Substitutions in a nanobody against a DUF559 domain protein

The target is a DUF559 domain-containing protein from Candidatus Nitrosotenuis chungbukensis: MFSKKKRSEIMSKIKSKNTKLDCSMAKILTKSHFTFRQYPKIFGNPDFVVKKKVVVFCDSSFWHGRNWRKLKQKLSRGNNPQYWVSHIAKNKKRDKMVNKKMRNDGYIVVRFWDTDVYKRPEWCIDEIKKALK

The starting nanobody, numbered sequentially along its chain: QVQLVESGGGSVQAGGSLRLSCAASGVDYIPDAYGWFRQAPGKQREFVAAISDERGETYYADSVKGRFTITRDNAKNTMYLQMDSLKPEDTAVYYCNALGLKSWLDLEDYWGQGTQVTVSS

Computed backbone of the complex, before any changes:
């Protein structure tokens, strides 16, 4: 049995930070001796800002629609396709708008797929180095 | 083999609260999303809420925004739907759904059996 206070306490434990993906990127940045801030409080909510210049987003392939044409086809054959297709399409549209706004604000925007962060950490570092030059 | 088990349904007076749980078993990976859908008698199944994988990003149907909160406990492989300020219009069978890419092209979609929520005036 949960009291009103207990239910409120449970809800306050919602967690949206320090994911496996974000932790992996943070390790990569730390090992490469980058100066960065995680979860900076700026428009667009990037996962990192490197040297106050390069913002980094680490994107789920599912929720940000990697290879969207193929993913959309698979979702369209499943249950409730309009729900999933609509939400991912909205995320992709939001991502484009955020990228544009942040670039207009003077940031260089870099986005990595979850799989690239896990499988190709050296490539991720090279892309951030390119963005910093 | 993957089983989703809902619990927490029941009857409540308008203005009351209920908390639904969805426990996943037989899962050898973390789904990209958990969702709640509901179906009232004579109506099509409709989306209620969803929560993403490790980031915990949430999305809600307009009819439940501000009243319902979805959360996830990855350690327990369990999702929750806190339903506050319940209305008679919320009366429905609520279904838990899990969806994700087991591999890049291997999309999986799982549904629970449903749990009844009844809100009386």
């Amino acid at each position: 049995m949960f009291s009103k206070k207990k239910r409120s306490e449970i809800m306050s434990k919602i967690k949206s930070k320090n994911t496996k993906l974000d932790c992996s990127m943070a390790k990569i940045l730390t090992k490469s001796h980058f100066t960065f801030r995680q979860y900076p409080k700026i428009f667009g909510n990037p996962d990192f800002v490197v040297k106050k210049k390069v913002v980094v987003f680490c994107d789920s392939s599912f929720w940000h629609g990697r290879n969207w044409r193929k993913l959309k086809q698979k979702l369209s054959r499943g249950n409730n396709p309009q729900y999933w297709v609509s939400h991912i399409a909205k995320n992709k549209k939001r991502d484009k708008m955020v990228n544009k706004k942040m670039r207009n604000d003077g940031y260089i925007v870099v986005r990595f797929w979850d799989t690239d962060v896990y499988k190709r950490p050296e490539w991720c570092i090279d892309e951030i180095k390119k963005a910093l030059k | 083999q993957v089983q989703l088990v809902e619990s927490g349904g029941g009857s409540v007076q308008a203005g009351g609260s209920l908390r639904l749980s969805c426990a996943a078993s037989g899962v050898d990976y973390i789904p990209d999303a958990y969702g709640w859908f509901r179906q009232a008698p004579g109506k099509q199944r409709e989306f209620v809420a969803a929560i993403s994988d490790e980031r915990g990003e949430t999305y809600y149907a307009d009819s439940v925004k501000g009243r319902f909160t979805i959360t996830r406990d990855n350690a327990k492989n369990t999702m929750y739907l806190q339903m506050d300020s319940l209305k008679p219009e919320d009366t429905a069978v609520y279904y838990c759904n899990a969806l994700g890419l087991k591999s890049w092209l291997d999309l999986e979609d799982y549904w629970g059996q449903g749990t009844q929520v009844t809100v009386s005036s």

All structures here, and every verdict on whether binding rises, falls or holds, are computed rather than measured.

1. The first variant is D53L+L105E. In the binder, CDR2's Asp53 grazes target Trp63, and CDR3's Leu105 hydrogen-bonds through its backbone to target Lys74. The predicted interface is much more stable, and this variant becomes the parent for the next changes. In a shifted pose, Leu53 brushes target residues 16 to 18, while Glu105 keeps the backbone bond and adds a salt bridge to target Arg66. That charge pairing plausibly helps, though neither substitution is tested alone.

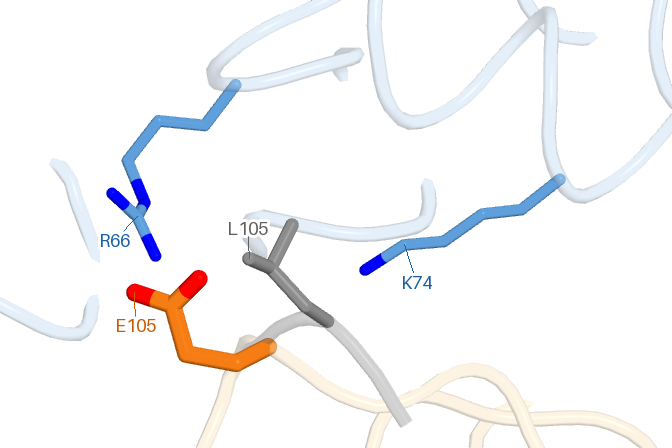
L105E beside target Arg66 and Lys74, with the old side chain gray, the new one orange and target residues blue. Throughout, dashed lines are the polar contacts of just the one model drawn; the text counts only contacts that most of the models share.

2. Next is P31K+S52T+D106S. CDR1's Pro31 has no steady contact, Ser52 in CDR2 packs against and hydrogen-bonds to target Trp63, and CDR3's Asp106 skims target Lys74. Versus the parent, this is probably a far weaker binder. No reliable pose emerges, so the cause is unclear, although branching at position 52 might crowd the tryptophan.

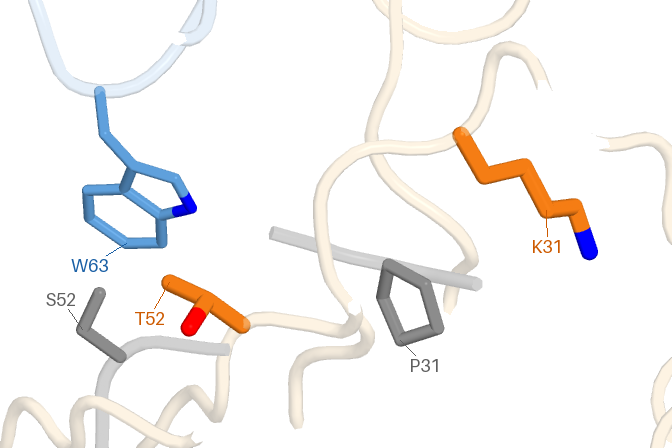
S52T and P31K, with target Trp63.

3. E54Y+W104R+L107Y replaces CDR2's Glu54, which touches target Asn18 and Trp63, and two CDR3 residues. Trp104 lies against target Thr115, Tyr118 and Lys119 and hydrogen-bonds to Arg66 and Asp114; Leu107 rests on target Phe62, Lys74 and Leu75. With these in place, predicted affinity falls steeply. The model finds no convincing placement, perhaps because both hydrophobic CDR3 contacts are disturbed at once.

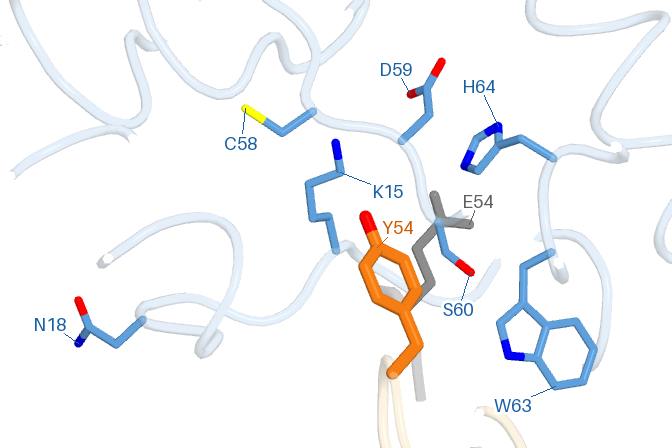
E54Y among target residues including Asn18, Ser60 and Trp63.

4. A33G+E54D+R55K shortens Glu54 again, along with CDR1's Ala33, which nestles against target Trp63 and Trp84, and CDR2's Arg55, which forms a salt bridge with target Asp47. According to the prediction, this variant binds much worse than the parent. Its pose is uncertain. The charges are preserved, so reach and shape may matter, as may the methyl group that glycine lacks.

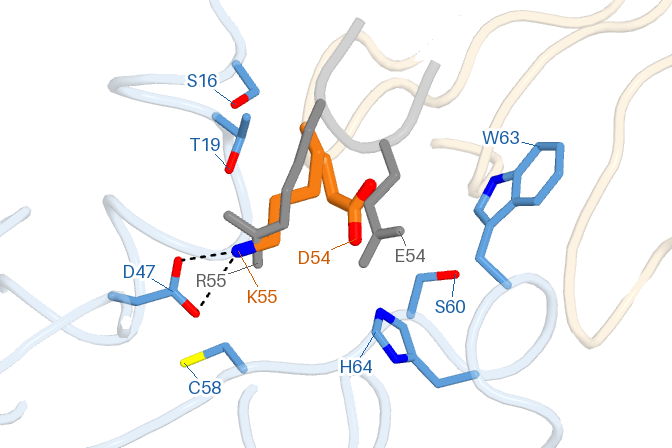
E54D and R55K near target Thr19, Asp47 and Trp63.

5. Consider A50L+E54D+L107E. Ala50 in CDR2 sits against target Trp84, Glu54 against Asn18 and Trp63, and Leu107 against Phe62, Lys74 and Leu75. Relative to the parent, computed affinity is sharply lowered. There is no trustworthy structure to inspect, but leucine may be too large at 50, and glutamate puts a charge on a largely hydrophobic patch.

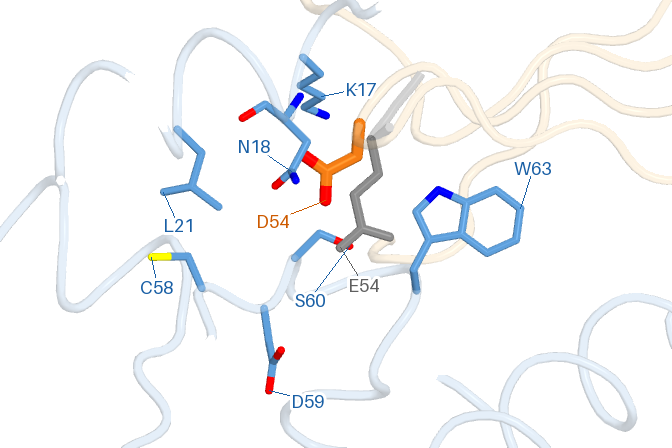
E54D laid onto the parent's pose, near target Asn18, Ser60 and Trp63.

6. S52M+L53N+R55Y stays within CDR2, where Ser52 bonds to target Trp63, Leu53 brushes the loop around Ser16, and Arg55 pairs with Asp47. If this goes ahead, the parent is expected to remain the better binder. The nanobody shifts: Met52 packs against target Trp63, Trp84 and His87, Asn53 grazes Ser16, and Tyr55 leans on Lys13 and Lys15. The added packing apparently cannot repay the lost hydrogen bonds and salt bridge.

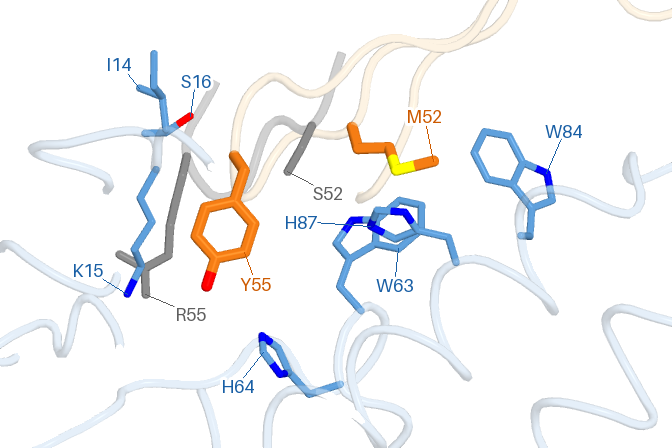
R55Y and S52M with target Lys15, Trp63, Trp84 and His87.

7. Y59L+D106Q+L107F alters CDR2's Tyr59, which lies on target Trp63 and His87, together with the lightly engaged Asp106 and the well-packed Leu107. The modelled interface is far less stable. No dependable pose results. Positions 59 and 107 both stay hydrophobic, which suggests that hydrophobicity alone is not enough and that shape counts too.

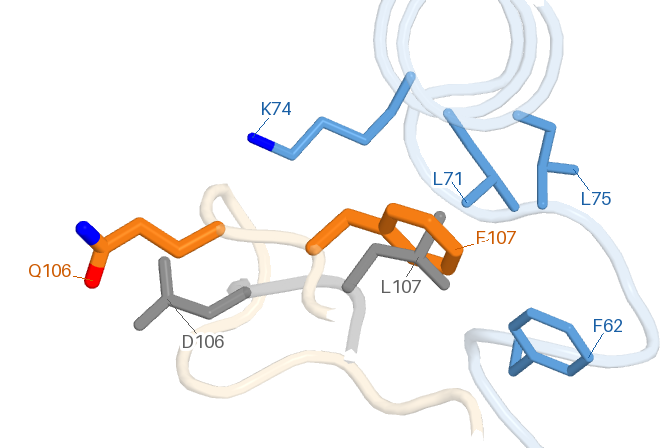
L107F and D106Q near target Phe62, Leu71, Lys74 and Leu75.

8. L53V+L101F+L107R changes the peripheral Leu53 and two CDR3 leucines that share target Phe62, with Leu101 also touching target Ser61. Against the parent, the variant is predicted to be much the weaker binder. It has no well-defined placement. Phenylalanine could overfill the space at 101, and arginine would bring a positive charge close to target Lys74.

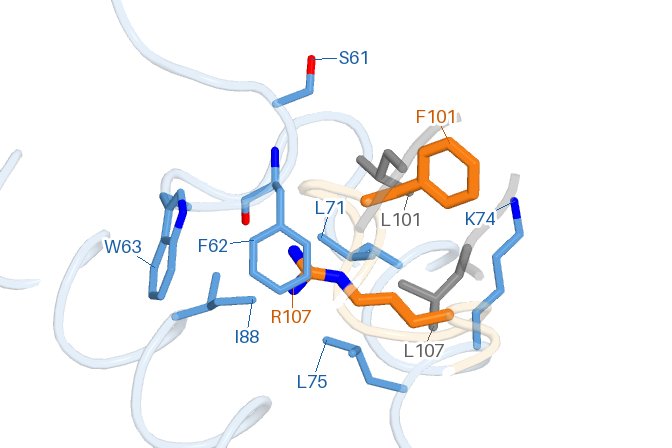
L101F and L107R laid onto the parent's pose, around target Ser61, Phe62 and Lys74.

9. In S52N+S103N+D109Y, Ser52 is the hydrogen-bond partner of target Trp63, while in CDR3 Ser103 has no steady contact and Asp109 just reaches target Asn79. Put these into the binder and predicted affinity rises greatly, making this the new parent. Asn52 keeps both bond and packing, Asn103 stays free, and Tyr109 grazes target Gly78. Elsewhere, Leu107 gains target Leu71, Glu54 moves from Trp63 to Thr19, and Trp104 loses its bond to Asp114. These modest changes do not readily explain so large a gain.

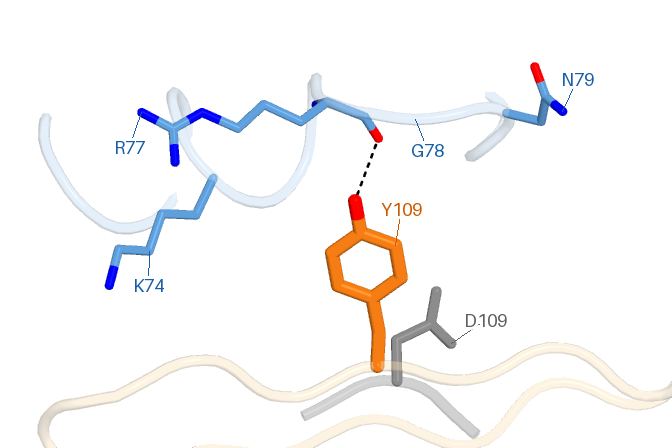
D109Y beside target Lys74, Arg77, Gly78 and Asn79.

10. A33M+E54T+N97Y touches each CDR. Ala33 sits against target Trp63 and Trp84, Glu54 rests on Thr19, and CDR3's Asn97 hydrogen-bonds to Trp84. The prediction has this variant binding worse than the parent. In a shifted pose, Met33 retains both tryptophans and Thr54 meets target Ser60, but Tyr97 hardly reaches Trp84, and binder Leu99 loses that residue. A looser hold on Trp84 is a plausible cause.

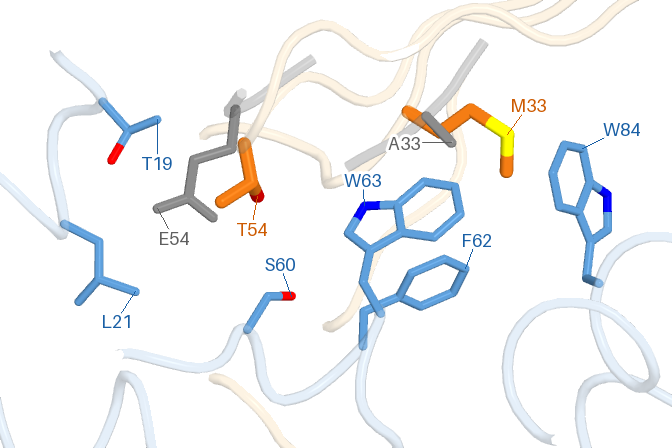
E54T and A33M with target Thr19, Ser60, Trp63 and Trp84.

11. Take A33Y+D106E+L107R. Ala33 contacts the same target tryptophans, Asp106 skims Lys74, and Leu107 now lies along a target helix at Leu71, Lys74 and Leu75. Expected affinity is greatly lowered from the parent's. The model cannot settle on a pose. Tyrosine may not fit where alanine did, and arginine again seems ill suited to this helix.

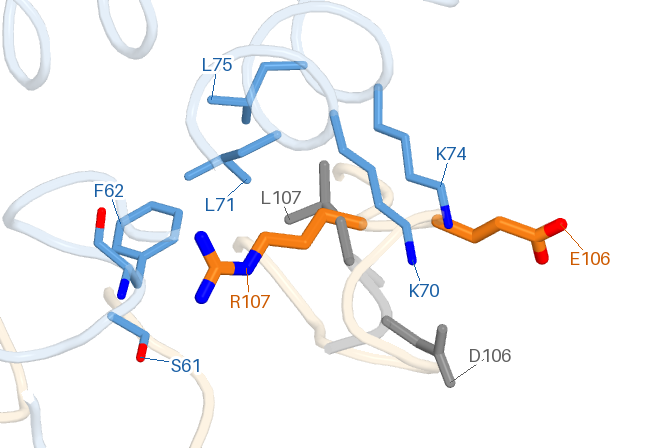
L107R and D106E laid onto the parent's pose, near target Leu71, Lys74 and Leu75.

12. L99S+G100E+L107T is confined to CDR3. Leu99 packs against target Phe62 and Trp84, Gly100 lightly touches Phe62, and Leu107 covers the Leu71 helix. With this change, the parent is predicted to stay the better binder by a wide margin. No credible pose is found. Swapping both leucines for small polar residues probably removes hydrophobic surface that the interface needs.

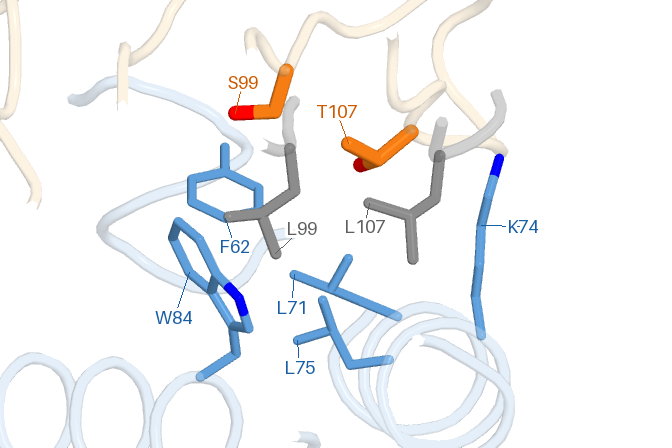
L107T and L99S with target Phe62, Leu75 and Trp84.

13. D32E+N52D concerns CDR1's Asp32, which packs against target Phe62 and bonds through its backbone to Trp63, and Asn52, also bonded to Trp63. The computed interface is far less stable. As the pose shifts, Glu32 trades the backbone bond for a bond to target Ser60 and comes close to the like-charged Asp114. Asp52 keeps its contacts, but binder Ala50 leaves Trp84. Charge repulsion and the cost of burying an acid could both contribute.

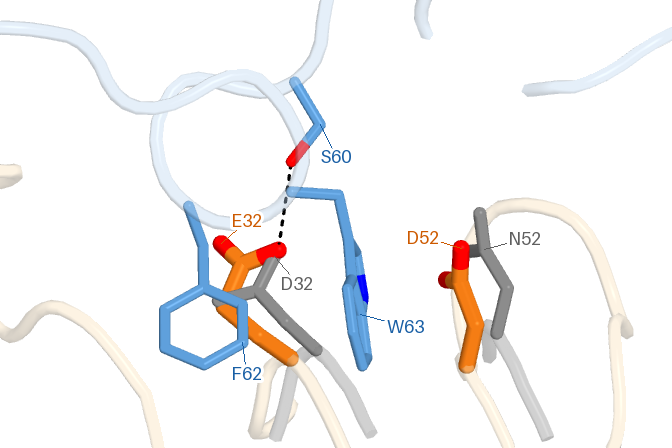
D32E and N52D beside target Ser60, Phe62 and Trp63.

14. A33I+R55E+N97S replaces Ala33 and Asn97, both partners of target Trp84, and Arg55, which here forms salt bridges with target Asp22 and Asp47 and bonds to the Cys58 backbone. This is probably a weaker binder than the parent. In the altered pose, Ile33 adds target Phe62, Ser97 has no steady partner, and Glu55 only brushes Lys15 and Arg94. Reversing the charge opposite two aspartates is a likely penalty.

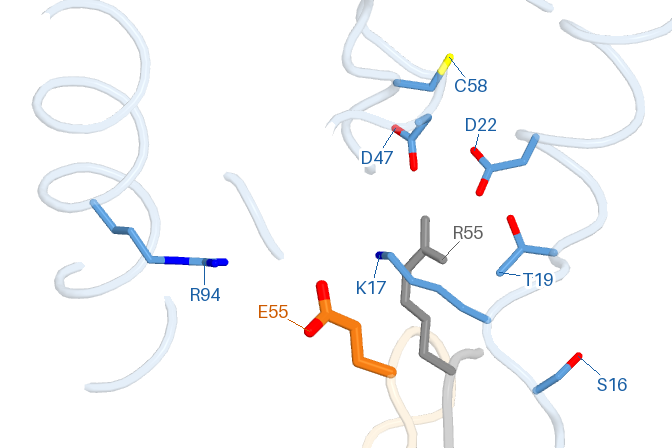
R55E near target Asp22, Asp47, Cys58 and Arg94.

15. In G35Q+G100Y+L107P, CDR1's Gly35 starts out grazing target Trp84, Gly100 grazing Phe62, and Leu107 packed on its helix. Once these go in, modelled affinity drops heavily. Gln35 bonds to target Asn80 and Trp84, Tyr100 finds no steady contact, and Pro107 keeps leucine's partners. However, the pose moves and Arg55 loses target Asp22 and Cys58. Replacing glycines and adding proline may distort the loops, outweighing the new bonds.

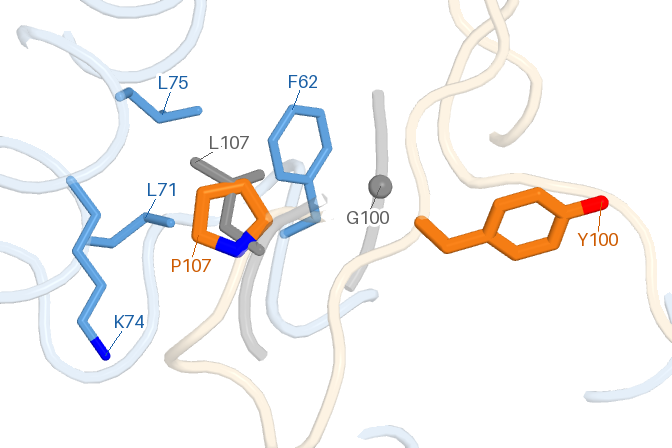
L107P and G100Y with target Phe62, Leu71, Lys74 and Leu75.

16. N52D+D106E+L107V revisits Asn52 at target Trp63, Asp106 at the edge of Lys74, and Leu107 on the same helix as that lysine. By the prediction, it binds far worse than the parent. Asp52 adds a bond to target His87 and Glu106 forms a salt bridge with Lys74, but in the shifted pose Val107 misses Leu71 and Glu105 loses its bridge to Arg66. One ion pair seems merely to replace another, and an acid at 52 may again be costly.

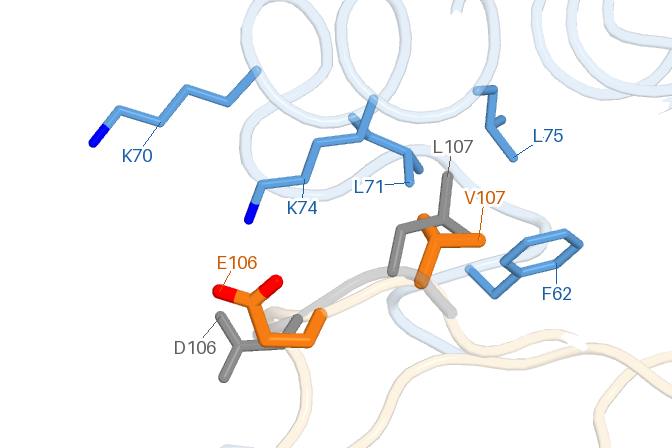
L107V and D106E beside target Leu71, Lys74 and Leu75.

17. Now consider Y34F+N97M+W104N. CDR1's Tyr34 skims target Trp84, Asn97 bonds to it, and Trp104 spans target Thr115, Tyr118 and Lys119 while its backbone bonds to Arg66. Predicted affinity is lowered relative to the parent. Phe34 has no steady contact, Met97 packs against Trp84 without the bond, and Asn104 retains only Thr115. The pose shifts too, bringing Glu54 near target Asp59. Losing the broad indole surface probably contributes.

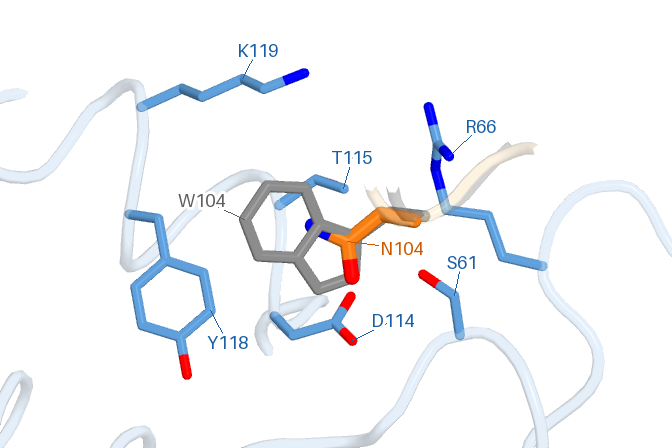
W104N with target Arg66, Thr115, Tyr118 and Lys119.

18. I30S+Y34M+L99V changes CDR1's Ile30, which has no steady contact, Tyr34 at the fringe of target Trp84, and Leu99, set against Phe62 and Trp84. With these, the parent is expected to be outperformed, and the variant is kept. Ser30 and Met34 make no steady contacts, and Val99 holds both aromatic partners. Arg55 gains target Thr19 while Leu107 loses Leu71. The contacts leave the improvement unexplained, though valine appears to be hydrophobic enough here.

Variant 18 is the best design overall, predicted to bind far better than the start. It carries I30S+Y34M+S52N+D53L+L99V+S103N+L105E+D109Y.

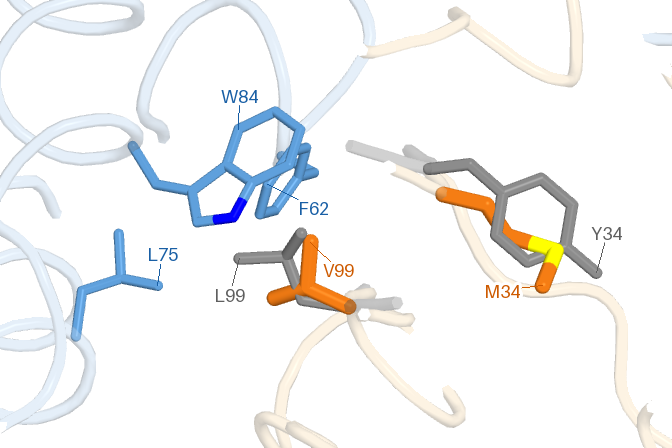
L99V and Y34M with target Phe62, Leu75 and Trp84.

The final sequence: QVQLVESGGGSVQAGGSLRLSCAASGVDYSPDAMGWFRQAPGKQREFVAAINLERGETYYADSVKGRFTITRDNAKNTMYLQMDSLKPEDTAVYYCNAVGLKNWEDLEYYWGQGTQVTVSS

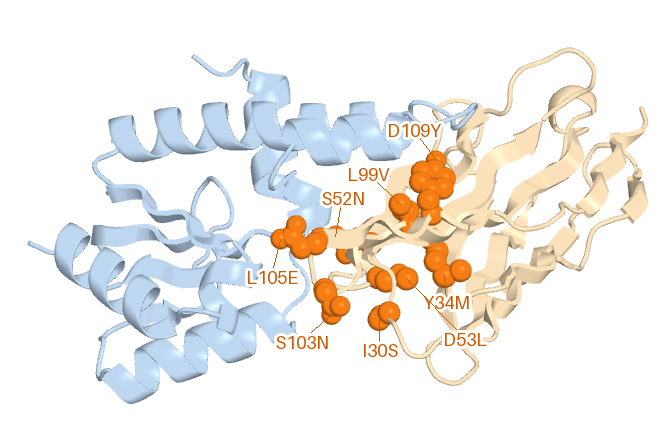
The final complex, with the target pale blue, the binder pale orange and side chains that differ from the start as orange spheres.

The predictions favor a binder that fits closely around the target's aromatic residues Phe62, Trp63 and Trp84. On the binder, that means Asp32, small alanines at 33 and 50, aliphatic residues at 99 and 101, Tyr59, and neutral hydrogen-bonding asparagines at 52 and 97. In the final model, framework residues Phe37, Arg45, Phe47 and Trp111 also cover target Asn80, Pro81 and Tyr83, and Tyr109 packs against Leu75, Asn80 and Trp84.

Around this core, the predictions favor Arg55 facing target Asp22 and Asp47, Glu105 facing Arg66, a broad Trp104 on the helix bearing Tyr118, and Leu107 against Lys74 and Leu75. They argue against replacing Leu107 or Arg55, resizing Ala33, putting an acid at 52, or giving up the bond from Asn97. Because substitutions always came in groups, these preferences are inferences, and the most consistent is for Leu107: every variant that replaces it is predicted to bind far worse.